# Fitting a minibinder to the sheet of a DUF503 protein

An arginine stands out from the β-sheet of this target, a long, charged side chain on a surface rich in isoleucine and valine. The target is a DUF503 domain-containing protein from Bacillota, and its designed partner is an 85-residue minibinder. All structures and binding effects described here are computed, not measured.

Target sequence: MIIGICRIEIFLPNSQSLKEKRRVLKSLIQKLRQKFNISIAEIENQDKWQKTTLAIVCVSSSSRFVNKVIEQILNEIEKFNDGHVINYDIEII

Starting binder: PRRRSRSRSSDGFSFNNPKAVRIAIEVFLDLLQNGDKDSGYELALAVLAYLYTHNPELFLRILEDFDDQDEVFEALEKFLDKMEQ

In silico complex, binder last:
């Protein structure tokens, strides 16, 4: 079993309240869950209006597939109109 | 700006990564609080079980930092019991 763990920092330049950020994140998280078989949660910066840290956990028999899924997720976040990836960390176990 | 910085440890790829263990626990606890009906809950729990069985000393050491450690123990115990049926 290969495990991918990814921590992604995202800037939300158009968010002007916690309520707006949570609405934007709910939409993004729902889209990612529907497209990928992953566990995803906000783990840091819950109190920030324009910043969030998402964590993603995925599993596969193939490390190549795990890397592909993570790269696709990063691309989906960058396509998301309200989000910009600031930084990310990937660990494959 | 679409530039991103990337951090990766190729020499530290193992069950000995305390940052990865901590992140896995954080994901599980968030799903437990906000959406235990999600299919992601079972995936997160399976990952915790895997990390615990491969490096229990590190897992338990990291878990000590969490106030909700008893909930993690209970969930792991139930999960591991199911896998033995």
């Amino acid at each position: 079993m290969i495990i991918g763990i990814c921590r992604i920092e995202i800037f939300l330049p158009n968010s002007q309240s916690l309520k707006e950020k949570r609405r934007v994140l709910k939409s993004l998280i729902q889209k990612l869950r529907q497209k990928f078989n992953i566990s995803i949660a906000e783990i840091e910066n819950q109190d920030k209006w324009q910043k969030t840290t998402l964590a993603i956990v995925c599993v596969s028999s193939s490390s190549r597939f795990v890397n592909k899924v993570i790269e696709q997720i990063l691309n989906e976040i960058e396509k998301f109109n309200d989000g910009h990836v600031i930084n990310y960390d990937i660990e494959i176990i | 700006p679409r530039r991103r910085s990337r951090s990766r440890s190729s020499d530290g790829f193992s069950f000995n990564n305390p940052k990865a263990v901590r992140i896995a626990i954080e994901v599980f606890l968030d799903l437990l609080q906000n959406g235990d009906k999600d299919s992601g809950y079972e995936l997160a729990l399976a990952v915790l079980a895997y990390l615990y069985t491969h490096n229990p000393e590190l897992f338990l050491r990291i878990l000590e930092d969490f106030d909700d450690q008893d909930e993690v123990f209970e969930a792991l115990e139930k999960f591991l019991d199911k896998m033995e049926q």

The binder lays helix 1 across the sheet near that arginine, target R7, and helix 2 near target S39 and I3. Its long N-terminal loop follows the target's last strand. Each mutant is made from the incumbent, the best design so far, and compared with it.

## Where the helices meet the sheet

I23T replaces a helix 1 isoleucine that rests against target I5, R7 and I43. Predicted affinity is higher, and the mutant becomes the incumbent. The threonine gives up target I43 but still touches I5 and R7, and it hydrogen-bonds to the arginine. Binder K19 also gains contacts with target R7. Threonine probably suits this border between polar and nonpolar surface because it offers both a hydroxyl and a methyl group.

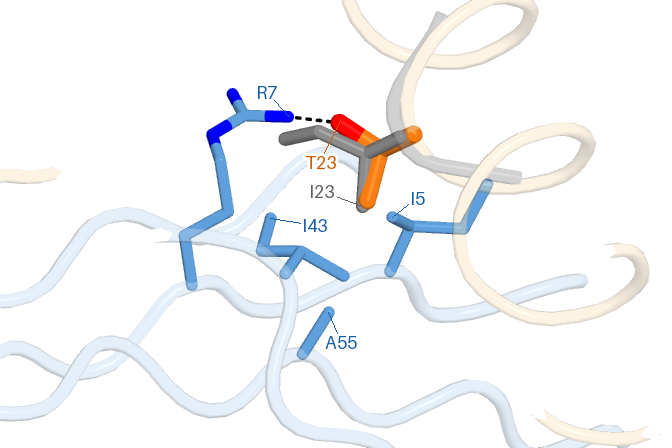
I23T beside target I5, R7, I43 and A55, with the old side chain in gray, the new one in orange and target residues in blue. Dashes in these pictures mark polar contacts in a single prediction; the text goes by what most predictions agree on, which may be fewer bonds.

G40I puts a branched side chain on helix 2, where the glycine makes a backbone hydrogen bond to target S39. The replacement is predicted to be strongly deleterious. No reliable bound arrangement emerges, so the new contacts are unknown. Glycine lets a backbone approach its partner closely, and there may be no room for isoleucine at that distance.

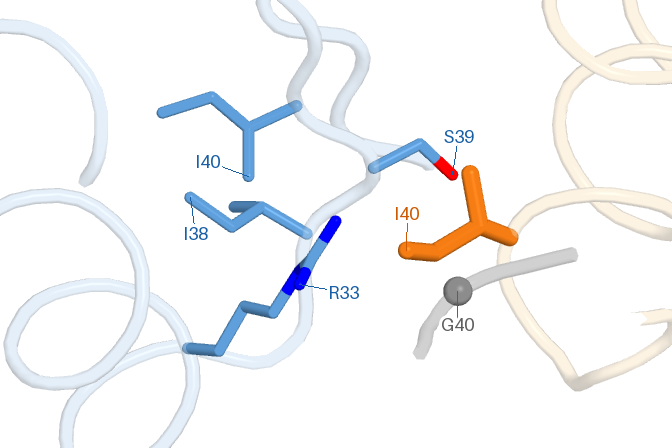
G40I with target R33, I38, S39 and I40.

## The loop along the last strand

In S5R+S9G+A24G, binder S5 starts with a backbone-to-backbone hydrogen bond to target Y88. Binder S9 only brushes target E91 and I92, and binder A24 grazes target I5. Predicted affinity is much lower. The new arginine lacks that hydrogen bond and scarcely reaches target N87 and Y88, while neither glycine holds a contact. Lost backbone pairing could be responsible, as could a glycine loosening helix 1, but this mutant cannot separate them.

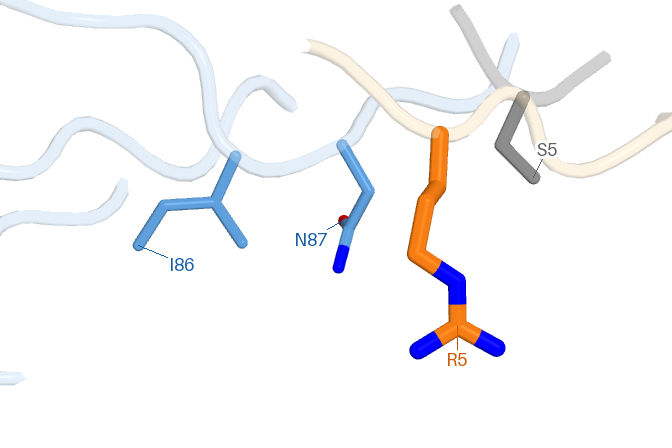
S5R near target I86 and N87, with the old binder laid onto the new pose.

R3L changes a loop arginine that skims target V85 through Y88. It is predicted to be neutral, and the incumbent stays. The leucine finds no lasting partner, while elsewhere some salt bridges appear and other contacts fade. The arginine's light touch apparently contributes little.

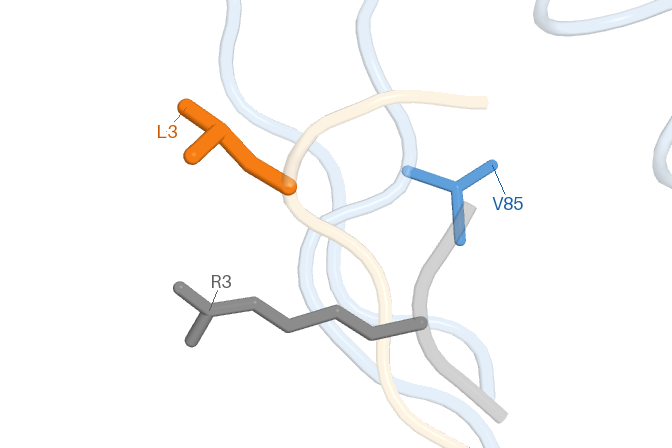
R3L near target V85, with the old binder superimposed on the new pose.

## The inward faces of the helices

P1F+E26D+Y50K alters three separate places. Binder P1 lightly touches target E78, binder E26 leans on target I43, and binder Y50 covers target M1 and I3. The combination is computed to be highly unfavorable. The phenylalanine has no stable contact, while the aspartate and lysine keep their predecessors' partners. Lysine may cover a nonpolar patch less well than an aromatic ring, and aspartate is a poorer helix former than glutamate, but neither explanation is tested alone.

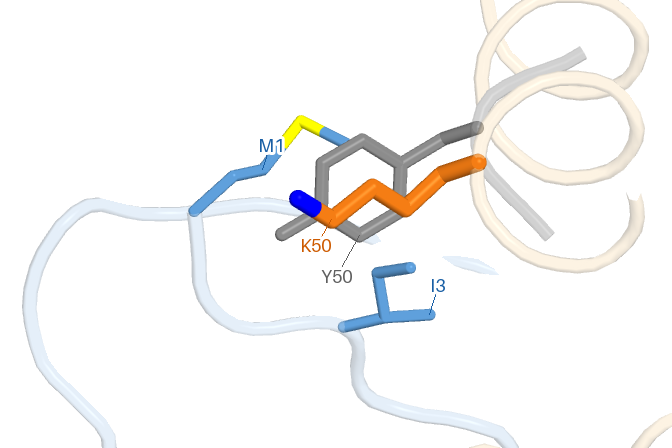
Y50K against target M1 and I3.

P1N+E26M+L43I revisits the same proline and glutamate and also changes binder L43, which sits against target I38 and V59. This mutant is predicted to be beneficial, and all three replacements carry forward. The asparagine has no steady partner, the methionine stays on target I43, and the new isoleucine meets target N37, I38, S39 and V57. A closer fit of helix 2, or a more hydrophobic neighbor for target I43, could account for the gain.

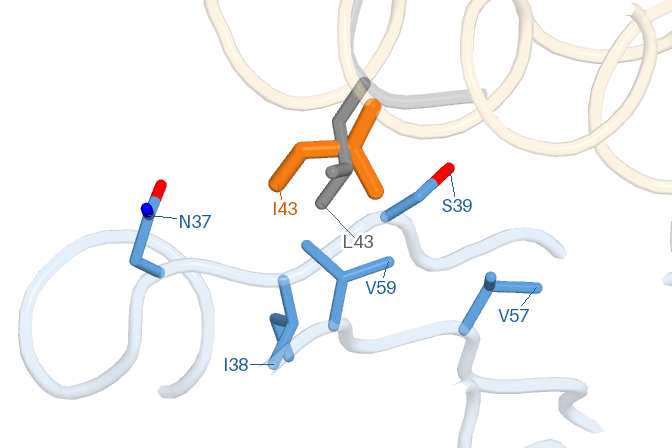
Binder L43I among target N37, I38, S39, V57 and V59.

A20L+A46E enlarges an alanine on each helix. Binder A20 just reaches target I5, R7, E91 and I93, and binder A46 just reaches target M1. Predicted affinity is lower. Yet the leucine now packs against target I5, E91 and I93, and the glutamate against target M1. Added contact alone does not explain a loss; one possibility is the cost of bringing carboxylates and nonpolar groups together at both sites.

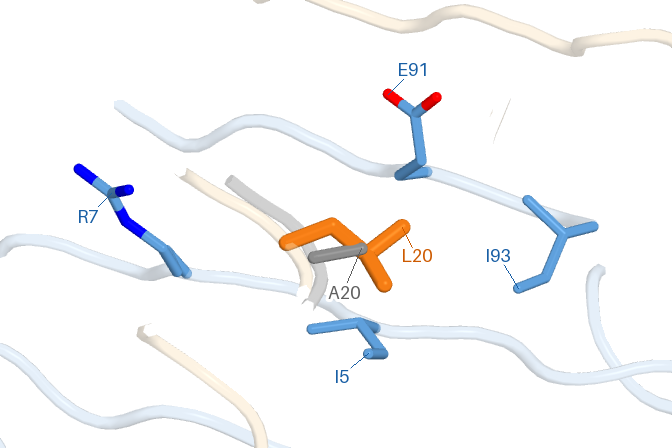
A20L with target I5, R7, E91 and I93.

## The rim around target R33

S14M+L31Y changes a loop serine with no regular target contact and a helix 1 leucine that grazes target R33, S39 and I40. The pair is computed to be favorable and joins the incumbent. The methionine settles on target I93. The tyrosine lies against target R33 and S39 and hydrogen-bonds to both R33 and the backbone of I40. Its reach and hydroxyl seem well matched to this polar rim, although the methionine may also contribute.

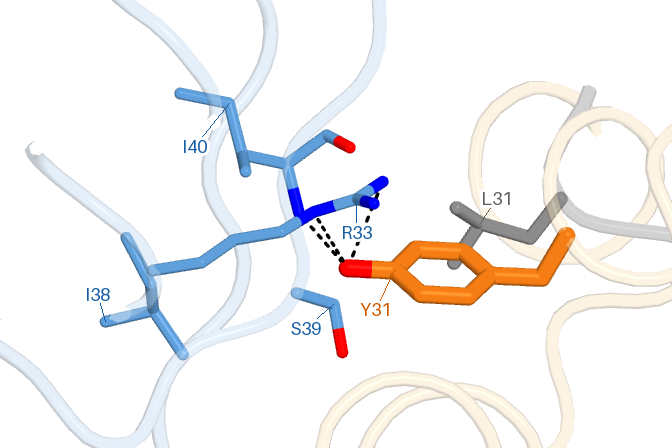
L31Y with target R33, I38, S39 and I40.

Y31F+A44Y+Y50F removes that hydroxyl, along with the one on binder Y50 over target M1 and I3. It also enlarges binder A44, whose backbone hydrogen-bonds to target S39. Predicted affinity is far lower, and the complex is too uncertain for its contacts to be read. A tyrosine at binder position 44 may crowd the sheet, and phenylalanine at 31 cannot make side-chain hydrogen bonds, but no single replacement can be blamed.

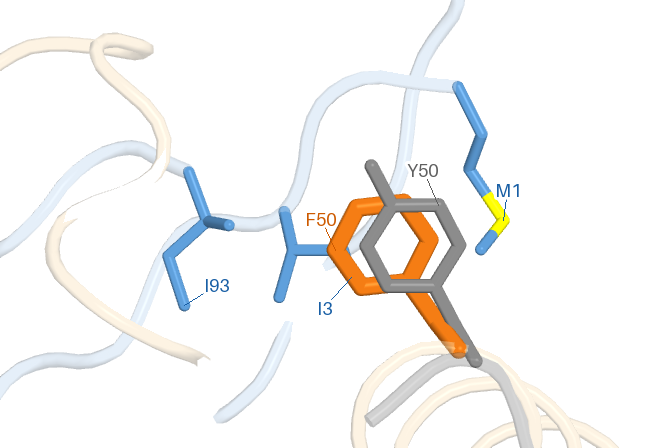
Y50F near target M1, I3 and I93, with the mutant laid onto the earlier design's pose.

D36E lengthens a binder loop residue that forms a salt bridge with target R33. Predicted affinity is essentially unchanged, so the aspartate stays. Glutamate makes the same bridge, which suggests that a loop and a flexible arginine can absorb one extra methylene.

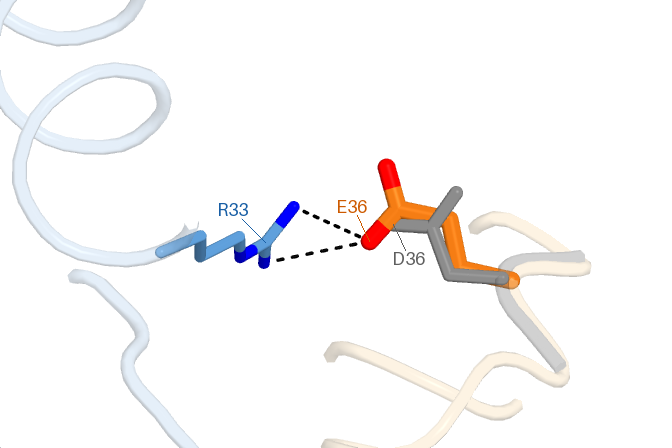
D36E beside target R33.

## Charged residues on helix 1 and the N-terminal loop

In N16E+K19Q, binder N16 has no consistent partner. Binder K19 forms a salt bridge with target D89 but also lies against the like-charged target R7. The mutant is predicted to be neutral and is not kept. The glutamate remains unengaged, and the glutamine retains only the packing with target R7. Losing an attraction and a repulsion together may roughly cancel.

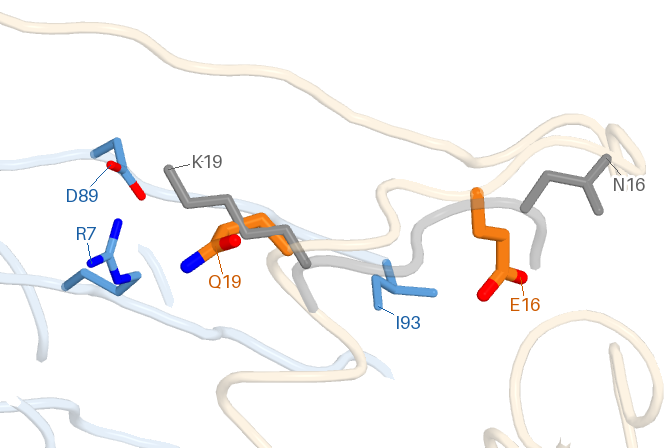
N16E+K19Q with target R7, D89 and I93.

N1K+R2F+D30E starts from a binder N1 that holds no contact and a binder D30 resting on target A41. Binder R2 lies along target E78, V85 and Y88, with a salt bridge to E78. There is little change in predicted affinity, and the incumbent remains. The lysine stays free, the glutamate keeps target A41, and the phenylalanine touches target V85 and I86. Either nonpolar contact makes up for the bridge, or the bridge is worth little.

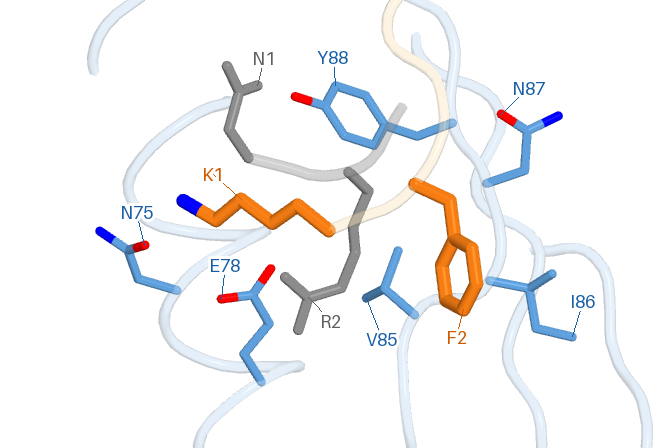
N1K+R2F with target N75, E78 and V85 through Y88.

R4H+K19E+D30N reverses the charge of the lysine between target R7 and D89. It also replaces binder R4, which brushes target N87, and binder D30 on target A41. The computed effect is neutral, and none of the three is retained. The glutamate now bridges to target R7, the histidine has no firm contact, and the asparagine still meets target A41. With opposite target charges nearby, binder position 19 seems able to trade one partner for the other.

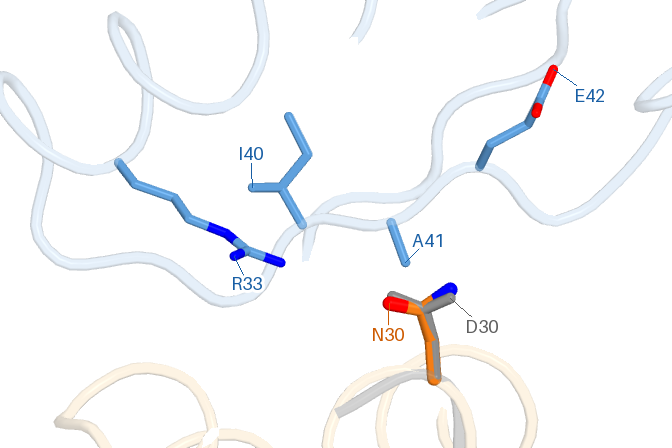
D30N with target R33, I40, A41 and E42.

## The periphery

R2K+D36E makes two charge-preserving replacements, at the binder residues that bridge to target E78 and R33 respectively. Predicted affinity stays about level, leaving the incumbent in place. The glutamate keeps its bridge, but the lysine holds none of the arginine's contacts. Those contacts may matter little, as is common for exposed interactions at a chain end.

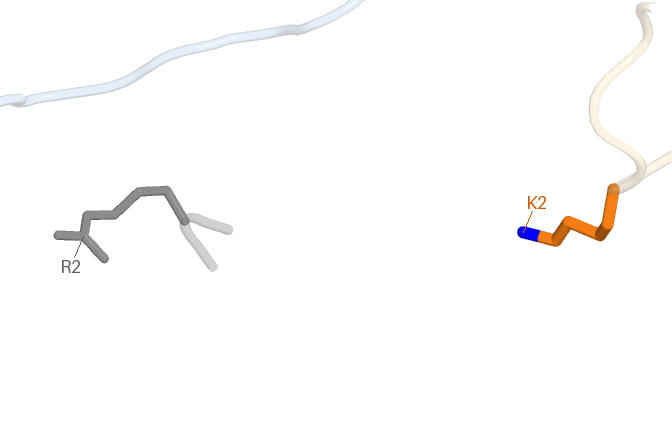
R2K, with the old binder laid onto the new pose and no target residue close enough to draw.

R6G+R8D removes two loop arginines. In the incumbent, binder R6 forms a salt bridge with target E71, and binder R8 grazes target I92. The pair is predicted to be neutral and is not adopted. Neither new residue keeps hold of the target, and the bridge from binder R2 to target E78 also disappears. These loop charges therefore appear dispensable.

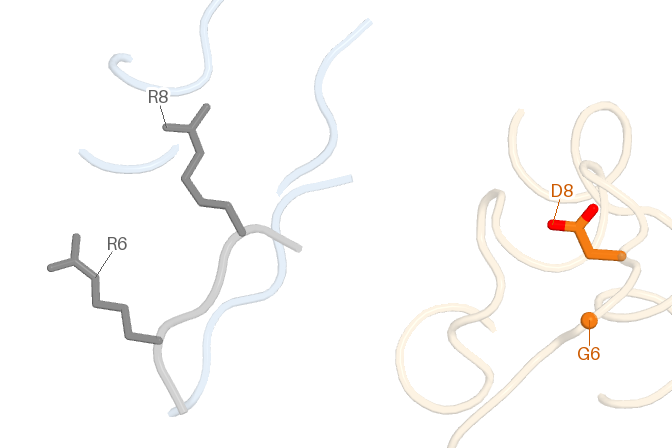
R6G+R8D, with the old binder superimposed on the new pose and no target residue within drawing range.

M83E places a charge in helix 4, at a methionine with no sustained target contact. Predicted affinity is much the same, and the methionine stays. The glutamate is equally uninvolved, as its distance from the interface would suggest, although a few contacts shift elsewhere.

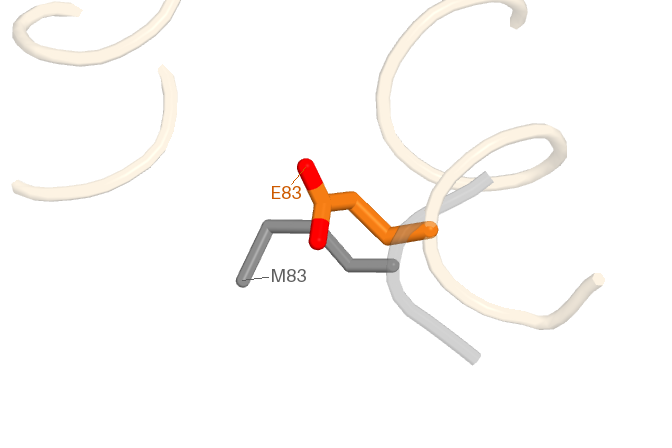
M83E, with no target residue near enough to show.

R2K alone replaces the arginine that touches target V85 and Y88 and pairs with target E78. It is computed to be neither favorable nor unfavorable, so the incumbent stands. The lysine again makes no persistent contact. With no second replacement to mask an effect, this is more direct evidence that the arginine's contacts add little.

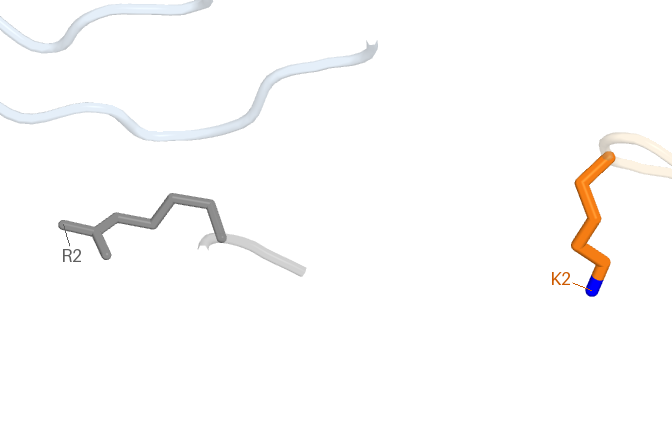
R2K alone, with the old binder laid onto the new pose and no target residue close enough to draw.

## What this target wants from a binder

The best design carries P1N+S14M+I23T+E26M+L31Y+L43I. Its predicted affinity is much higher than that of the starting binder, and its interface is modelled with confidence.

Final binder: NRRRSRSRSSDGFMFNNPKAVRTAIMVFLDYLQNGDKDSGYEIALAVLAYLYTHNPELFLRILEDFDDQDEVFEALEKFLDKMEQ

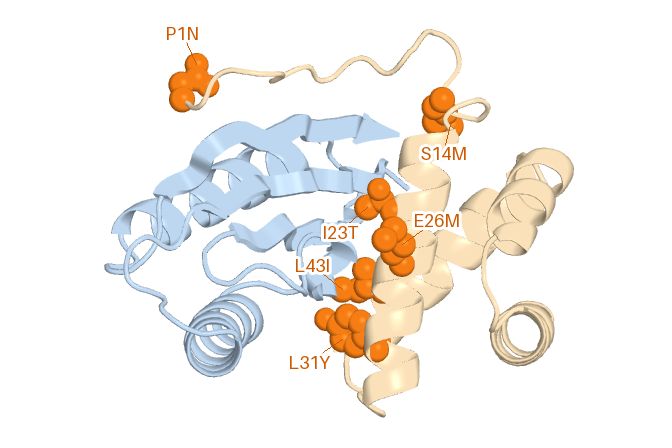
The whole final complex, with the target in pale blue, the binder in pale orange and side chains that differ from the start as orange spheres.

The predictions favor two helices that cover the sheet with nonpolar side chains. Binder V27, I43 and V47 gather around target V57, binder M26 meets target I43, and binder Y50 covers target M1 and I3. From the loop, binder M14 reaches target I93. At the polar borders, the favored side chains both pack and hydrogen-bond: threonine at binder position 23 for target R7, and tyrosine at 31 for target R33 and the I40 backbone. Of the retained replacements, only I23T is tested alone.

Binder positions 40 and 44, whose backbones bond to target S39, appear best kept small, with the evidence clearest at 40. Either acidic residue serves at binder position 36, and positions 2, 19 and 30 tolerate several alternatives. The N-terminal salt bridges seem to add little to predicted affinity.

The predictions argue against bulk where helix 2 approaches target S39. More tentatively, because these replacements come in groups, they also disfavor enlarging binder A20 and A46, putting glycine at 24, aspartate at 26 or lysine at 50, and disturbing the loop around position 5.